User: What is the target, and where does the antibody Fv sit on it?

Target sequence: MREYEMDRKAFVEKLSAQMKEINAEIDKLEAKAQHSSAELKEKYRDEIQQLKTRKAEADKKLEEVKHASEAAWGELRQGAEEAFDSMKKAFRAARDKYK

Starting Fv: VH: QVQLVQSGAEVKKPGASVKVSCKAFGYTFTSHEMHWVRQAPGQGLEWVGWIDPESGETNYAQKFQGRVTMTRDTSISTAYMELSRLRSDDTAVYYCARFLNSSDGFDIWGQGTMVTVSS VL: DIQMTQSPSSVSASVGDRVTIACRASESLPFGVNWYQQRPGKAPQLLIYASNTLQSGVPSRFSGSGSGTDFTLTINSLQPEDFATYYCQQYSSYPFTFGGGTKLEIK

Co-folded model of the target and the binder:
Amino acid sequence: MREYEMDRKAFVEKLSAQMKEINAEIDKLEAKAQHSSAELKEKYRDEIQQLKTRKAEADKKLEEVKHASEAAWGELRQGAEEAFDSMKKAFRAARDKYK
Amino acid sequence: QVQLVQSGAEVKKPGASVKVSCKAFGYTFTSHEMHWVRQAPGQGLEWVGWIDPESGETNYAQKFQGRVTMTRDTSISTAYMELSRLRSDDTAVYYCARFLNSSDGFDIWGQGTMVTVSS
Amino acid sequence: DIQMTQSPSSVSASVGDRVTIACRASESLPFGVNWYQQRPGKAPQLLIYASNTLQSGVPSRFSGSGSGTDFTLTINSLQPEDFATYYCQQYSSYPFTFGGGTKLEIK
């Protein structure tokens, strides 16, 4: 019981910290995009939008884990991990294109 | 138990190719990216790239683009890395490593495959 | 490519000592860093992921901290089995990159 709750709490804290950092990095990517050529802005618009879409999905999954019962959170854990993985892959793709 | 078992050491001449295998045991092979990392004698670790065993999608470090090909055979839970046009500075131990999504880390490594490139 | 600068490159220490290893990234790392231990002739082993989370089975004398560009690995009360080479690694951008390593030697 106690170990189980600590694992859930630690999981939520880790993902929340990552989400906070990603929010800051999206702001940086958008600022960099403003200084890109018109051609590059157009090419990379979809990458930033895909990142924002994946981030919104990851945020939703994290909120579900935060509010789940103890019996249900284990079932939601994998979905949250997958959504964060998808968001991180989209972030890597966007970051590399604006370097 | 979860483990990755790699093929044996190889000695090659410059200009040749090498193909290293990495067989997965004890977990669902298609659930995790397989990465390749090399280490020249006495040196640090260098990332080569990854393959998604489910889709076959790959991502290679730019340094290896055009010379490396990563493949897999899901029926035998085996990943492969082929490096062509070998040169002496490709001499290294080549590791496969599982990328665990929950930690974003390389939690299981193969034992390494020494590839020696000499005239 | 994100450069990972690890310091010191080597350190001599005694059993029971506290050692801190630094890792600095050339760019911010929103996903943090991983830390690996490599004993001579062996594959690396994951110690810490996401900057500060211990991998299962890793003794509590290991700890990690940091965010942004500056990260540390701390080993409290060194044991004989801790003498190895340590690497930090970033996974926020492709290609994934490692620090140059810190060799921890017995004094």

Expert: The target is a coiled coil domain-containing protein from Photobacterium. The site is mostly helical and rich in charged side chains. All structures and binding effects here come from computation, not measurement. Numbering runs sequentially along each chain; antibody residues are marked heavy or light, and all others are the target's.

User: What does glutamine in place of heavy Asn101 do?

Expert: The asparagine, in CDR-H3, rests against target Asp85. Computed binding stays about level. Glutamine keeps that contact and reaches Glu81, hydrogen bonding to its backbone, apparently to little benefit. The parent sequence, meaning the best so far, is unchanged.

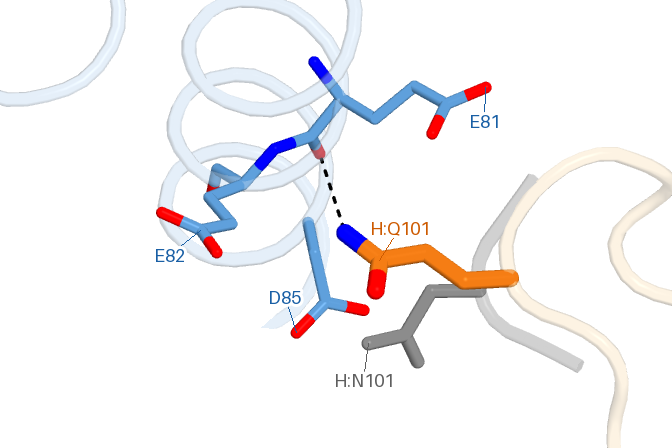
Glutamine in place of heavy Asn101 near target Glu81 and Asp85, with the old side chain gray, the new orange and target residues blue. Dashes in these pictures mark polar contacts in a single prediction; a bond that most other predictions lack is treated as absent in the text.

User: What about phenylalanine in place of both heavy His32 and heavy Ser102, serine in place of heavy Asn101, and tryptophan in place of light Phe96?

Expert: Heavy His32 has no stable contact, the heavy Ser102 backbone bonds to Lys14, heavy Asn101 meets Asp85, and light Phe96 meets Arg92. The predicted loss is large. This candidate cannot be placed reliably, so contacts offer no explanation.

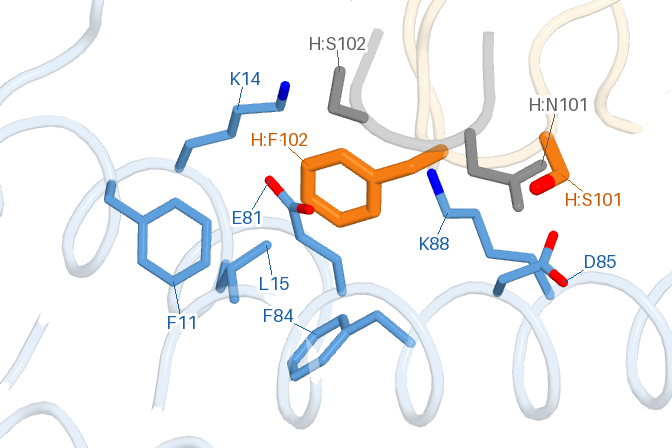
Phenylalanine in place of heavy Ser102 and serine in place of heavy Asn101, near target Lys14 and Asp85.

User: And glutamate in place of heavy Asp104, with glutamine, aspartate and tyrosine in place of light Ser92, Ser93 and Phe96?

Expert: Heavy Asp104 forms a salt bridge with Lys88. In CDR-L3, light Ser92 grazes the target, light Ser93 hydrogen bonds to Arg95, and light Phe96 meets Arg92. Computed binding goes down sharply, leaving no trustworthy pose. The salt bridge may depend on side-chain length, but no replacement is isolated.

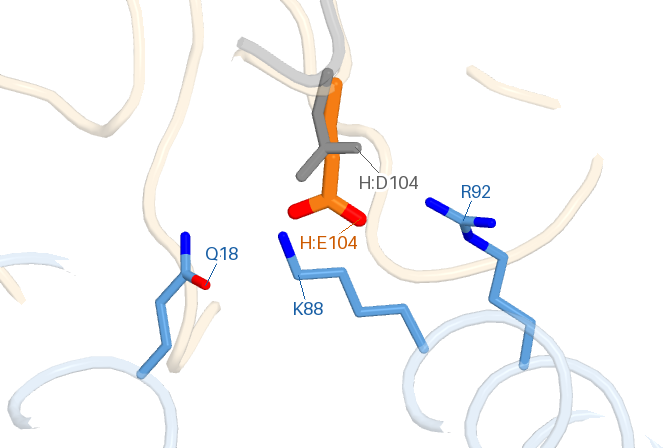
Glutamate in place of heavy Asp104, overlaid on the parent's pose near target Gln18 and Lys88.

User: How does methionine in place of light Pro30 fare?

Expert: This CDR-L1 proline lies against Glu21, Glu25 and Phe91. The result is a predicted loss. Methionine touches Glu25 and Arg95, while light Ser28 loses its bond to Glu25 and light Phe31 leaves Phe91. Proline's rigid ring probably holds its neighbours in position.

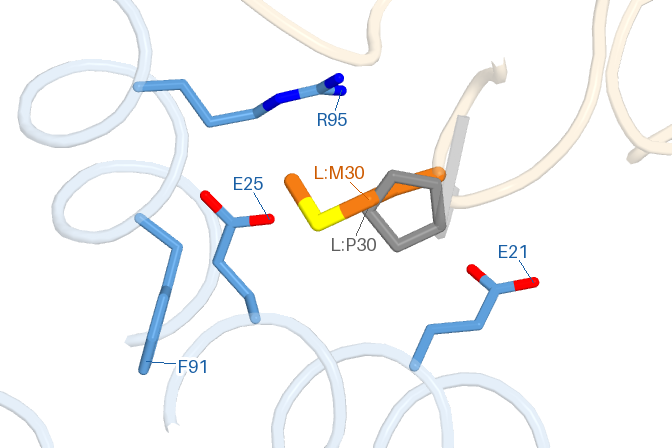
Methionine in place of light Pro30, near target Glu25, Phe91 and Arg95.

User: What about histidine in place of heavy Ser102, with aspartate, valine and tryptophan in place of light Ala50, Tyr94 and Phe96?

Expert: The first two original residues contact Lys14, the other two Arg92. Computed binding goes down. Light Asp50 gains a salt bridge with Lys14, but packing on Arg92 fades, and light Ser28 and Ser93 lose hydrogen bonds. Those losses may outweigh the new charge pair.

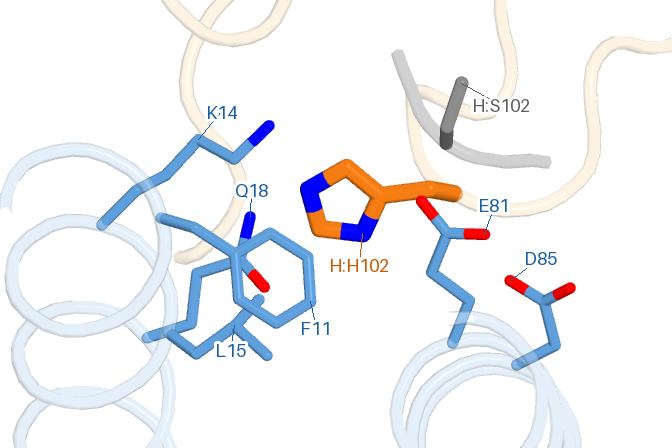
Histidine in place of heavy Ser102, near target Lys14 and Glu81.

User: And aspartate in place of light Tyr91, with arginine in place of light Tyr94?

Expert: Both tyrosines contact Arg92, the first through its backbone. Predicted binding is essentially unchanged. Light Arg94 pairs with target Asp96, but the pose shifts and bonds to Lys14 and Glu25 disappear, suggesting an even trade.

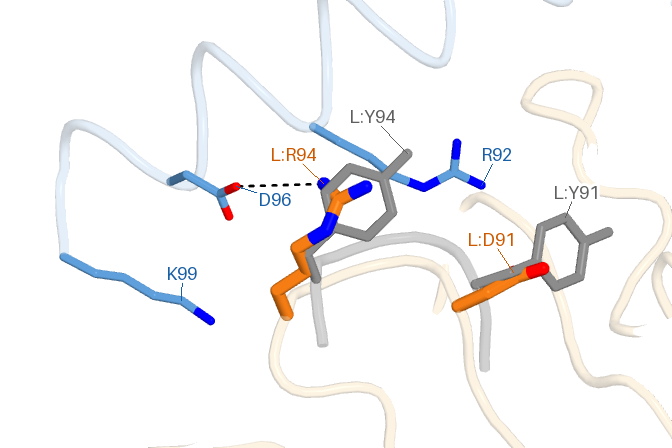
Aspartate and arginine in place of light Tyr91 and Tyr94, near target Arg92, Asp96 and Lys99.

User: What about arginine, glutamate and asparagine in place of heavy Glu33, Phe99 and Ser102, plus isoleucine in place of light Phe31?

Expert: Heavy Glu33 pairs with Lys89, heavy Phe99 brushes Arg92, and heavy Ser102 bonds to Lys14. Light Phe31 nestles among Ile22, Lys88 and Phe91. A large predicted loss follows, with the pose uncertain. Arginine may repel Lys89, and isoleucine may fill the aromatic ring's space poorly.

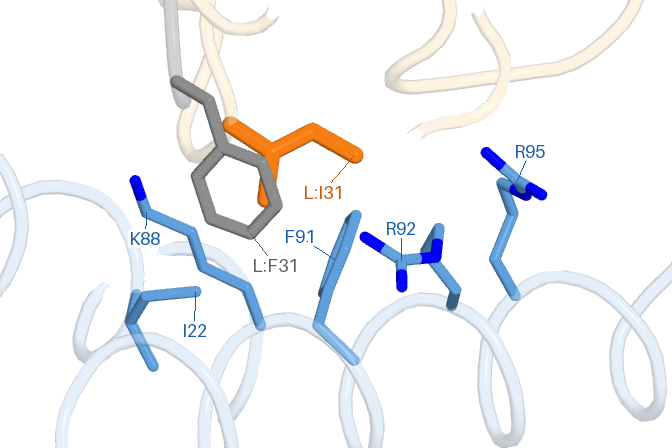
Isoleucine in place of light Phe31, near target Ile22, Lys88 and Phe91.

User: And serine in place of heavy Asp104, with arginine, threonine and arginine in place of light Glu27, Tyr91 and Tyr94?

Expert: Heavy Asp104 pairs with Lys88, light Glu27 with Arg95 and Lys99, and both tyrosines contact Arg92. Computed binding goes far down. No dependable pose emerges, but removing acids and adding arginines plausibly clashes with this positively charged stretch.

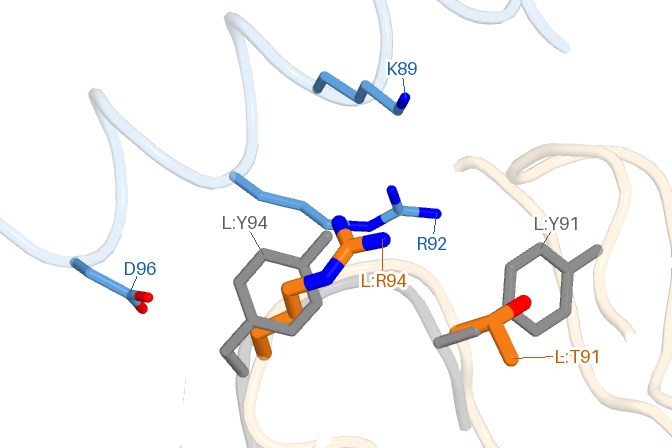
Threonine and arginine in place of light Tyr91 and Tyr94, overlaid on the parent's pose near target Arg92 and Asp96.

User: What of tryptophan in place of light Phe31 and threonine in place of light Ser92?

Expert: The phenylalanine contacts Ile22, Lys88 and Phe91; the serine skims Phe91, Arg92 and Arg95. This candidate shows a large predicted loss and cannot be confidently positioned. Both replacements add bulk near Phe91, where room may be short.

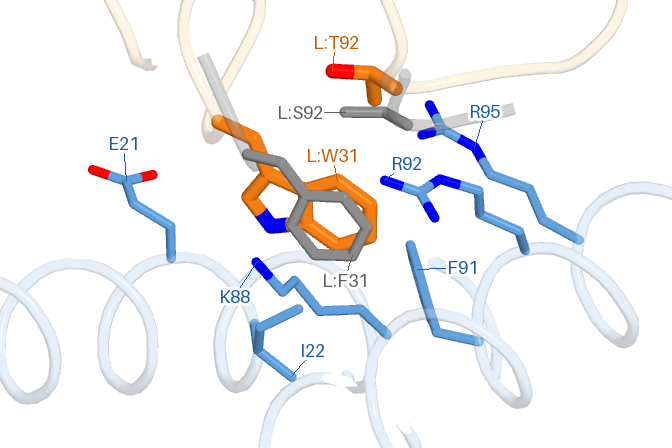
Tryptophan and threonine in place of light Phe31 and Ser92, near target Ile22, Phe91 and Arg92.

User: What does phenylalanine in place of light Thr53 do?

Expert: This CDR-L2 threonine makes no lasting contact. Computed binding goes up, and the replacement enters the parent sequence. The ring lies on Ala10, Glu13 and Lys14, while heavy Asp104 gains a salt bridge with Lys14. Covering the nonpolar parts of those side chains probably extends the interface.

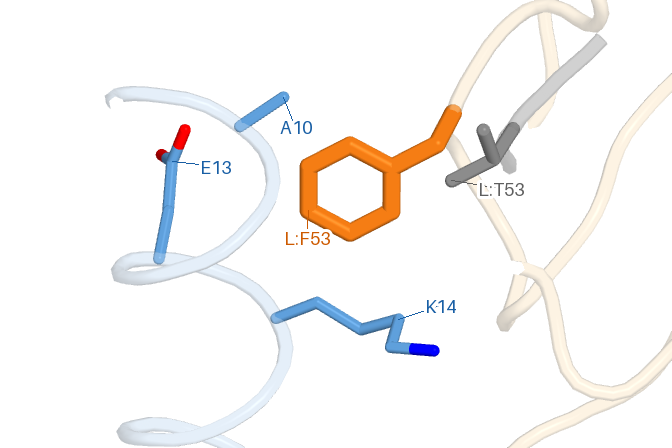
Phenylalanine in place of light Thr53, near target Ala10, Glu13 and Lys14.

User: How about leucine, phenylalanine and glycine in place of heavy Phe99, Ser102 and Ser103, with tryptophan in place of light Phe96?

Expert: Heavy Phe99 now lacks a stable contact, heavy Ser102 bonds to Lys14 and Arg77, heavy Ser103 grazes Lys14, and light Phe96 meets Arg92. The predicted loss is large. Heavy Phe102 rests on Glu81 without the serine's bonds, light Trp96 hardly reaches Arg92, and hydrogen bonds to Arg95 vanish. These lost contacts may share the blame.

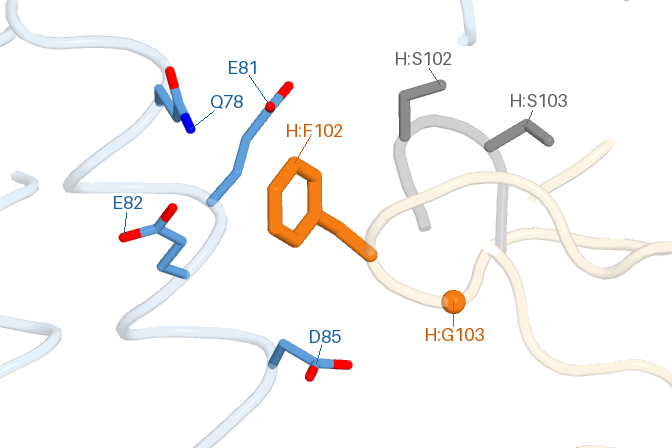
Phenylalanine and glycine in place of heavy Ser102 and Ser103 near target Glu81 and Asp85, with the parent overlaid on the new pose.

User: And tyrosine in place of heavy Phe99, with lysine in place of light Asn52?

Expert: Neither original residue touches the target consistently. There is a predicted gain, and the parent sequence takes both. The lysine forms a salt bridge with Glu13, while the tyrosine only brushes Arg92. The charge pair is a plausible contributor, though neither replacement appears alone.

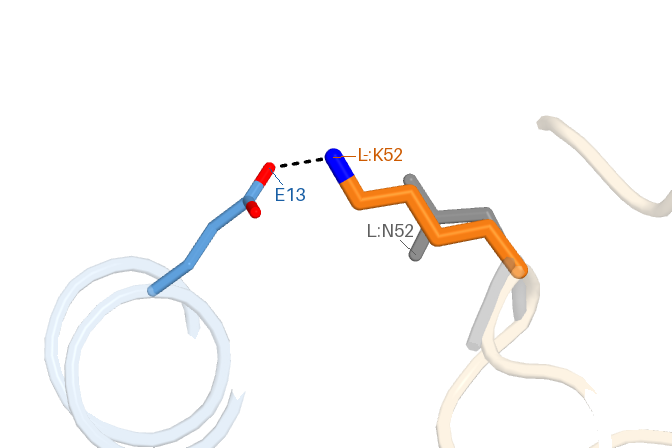
Lysine in place of light Asn52, near target Glu13.

User: What about valine in place of light Leu29 and arginine in place of light Ser92?

Expert: The leucine has no regular contact; the serine skims Phe91, Arg92 and Arg95. Computed binding goes down steeply, without a reliable pose. Arginine may crowd or repel the target's arginines, or valine may unsettle CDR-L1.

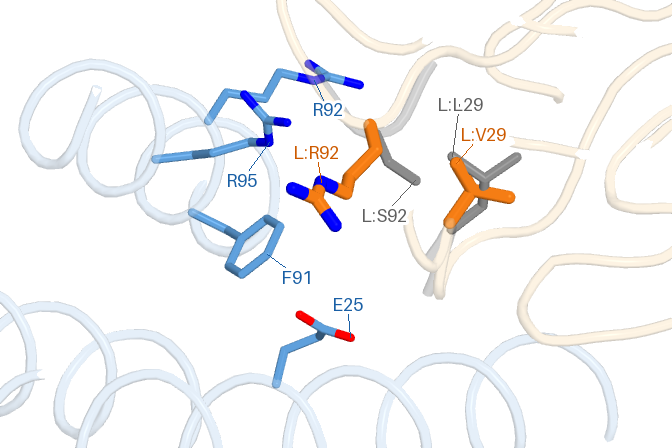
Valine and arginine in place of light Leu29 and Ser92, near target Phe91, Arg92 and Arg95.

User: What does aspartate in place of light Tyr91 do alone?

Expert: The tyrosine's backbone bonds to Arg92. Computed binding holds about steady, so the parent sequence stands. Aspartate keeps that bond, which probably explains the tolerance; a new hydrogen bond from heavy Tyr99 to Arg92 brings no evident benefit.

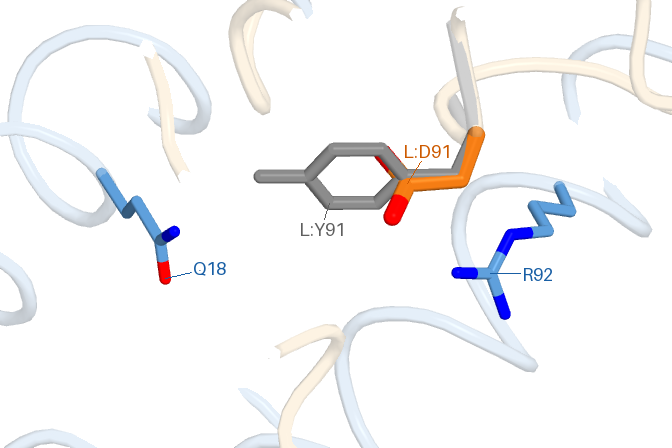
Aspartate in place of light Tyr91, with target Gln18 and Arg92.

User: And glutamine in place of heavy Asn101, with aspartate, leucine and glutamate in place of light Tyr91, Tyr94 and Phe96?

Expert: The asparagine touches Asp85, and all three aromatic residues contact Arg92. Computed binding goes up, making this candidate the parent sequence. Light Asp91 forms salt bridges with Lys88 and Arg92, light Leu94 lies against Arg92, and light Glu96 just reaches it. Heavy Gln101 bonds to the Glu81 backbone. Added negative charge probably suits this basic patch, but heavy Gln101 and light Asp91 are each neutral alone in earlier parents, so credit stays with the combination.

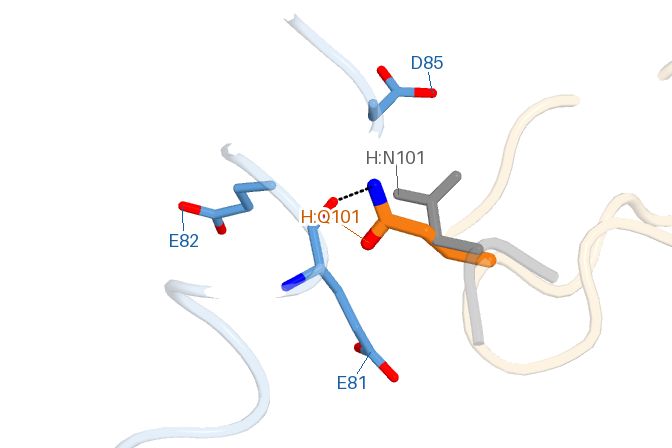
Glutamine in place of heavy Asn101, near target Glu81, Glu82 and Asp85.

User: Which design comes out best, and what does this target want?

Expert: That last candidate is best, with a large predicted gain over the start and a confidently modelled interface. It carries heavy Tyr99 and Gln101, and light Lys52, Phe53, Asp91, Leu94 and Glu96.

Final Fv: VH: QVQLVQSGAEVKKPGASVKVSCKAFGYTFTSHEMHWVRQAPGQGLEWVGWIDPESGETNYAQKFQGRVTMTRDTSISTAYMELSRLRSDDTAVYYCARYLQSSDGFDIWGQGTMVTVSS VL: DIQMTQSPSSVSASVGDRVTIACRASESLPFGVNWYQQRPGKAPQLLIYASKFLQSGVPSRFSGSGSGTDFTLTINSLQPEDFATYYCQQDSSLPETFGGGTKLEIK

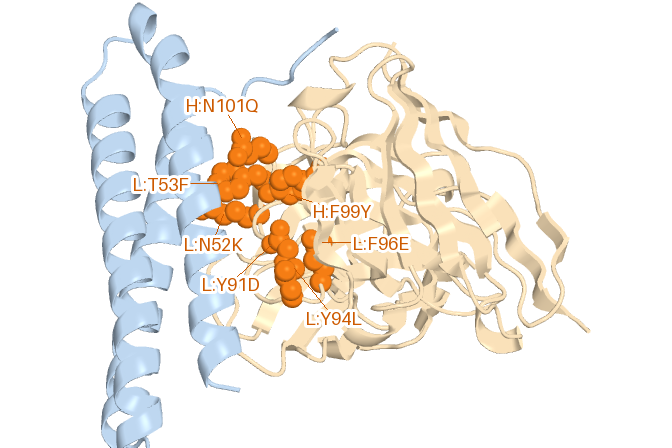
The whole final complex, with the target pale blue, the binder pale orange and side chains that differ from the start as orange spheres.

The predictions favor acids facing the target's basic residues: heavy Glu33 at Lys89, heavy Asp104 at Lys14 and Lys88, light Glu27 at Arg95, and light Asp91 at Lys88 and Arg92. They favor nonpolar rings at light Pro30 and Phe31 against target Ile22 and Phe91, and an aromatic at light position 53 beside a light Lys52 that pairs with target Glu13. Small serines at heavy 102 and light 28 and 93 supply hydrogen bonds.

They disfavor methionine in place of light Pro30. Less certainly, since these replacements occur only in combinations, they also disfavor replacing light Phe31 or heavy Asp104, enlarging heavy Ser102 or light Ser92, putting tryptophan at light position 96, and adding positive charge opposite the target's basic stretch at the expense of acids.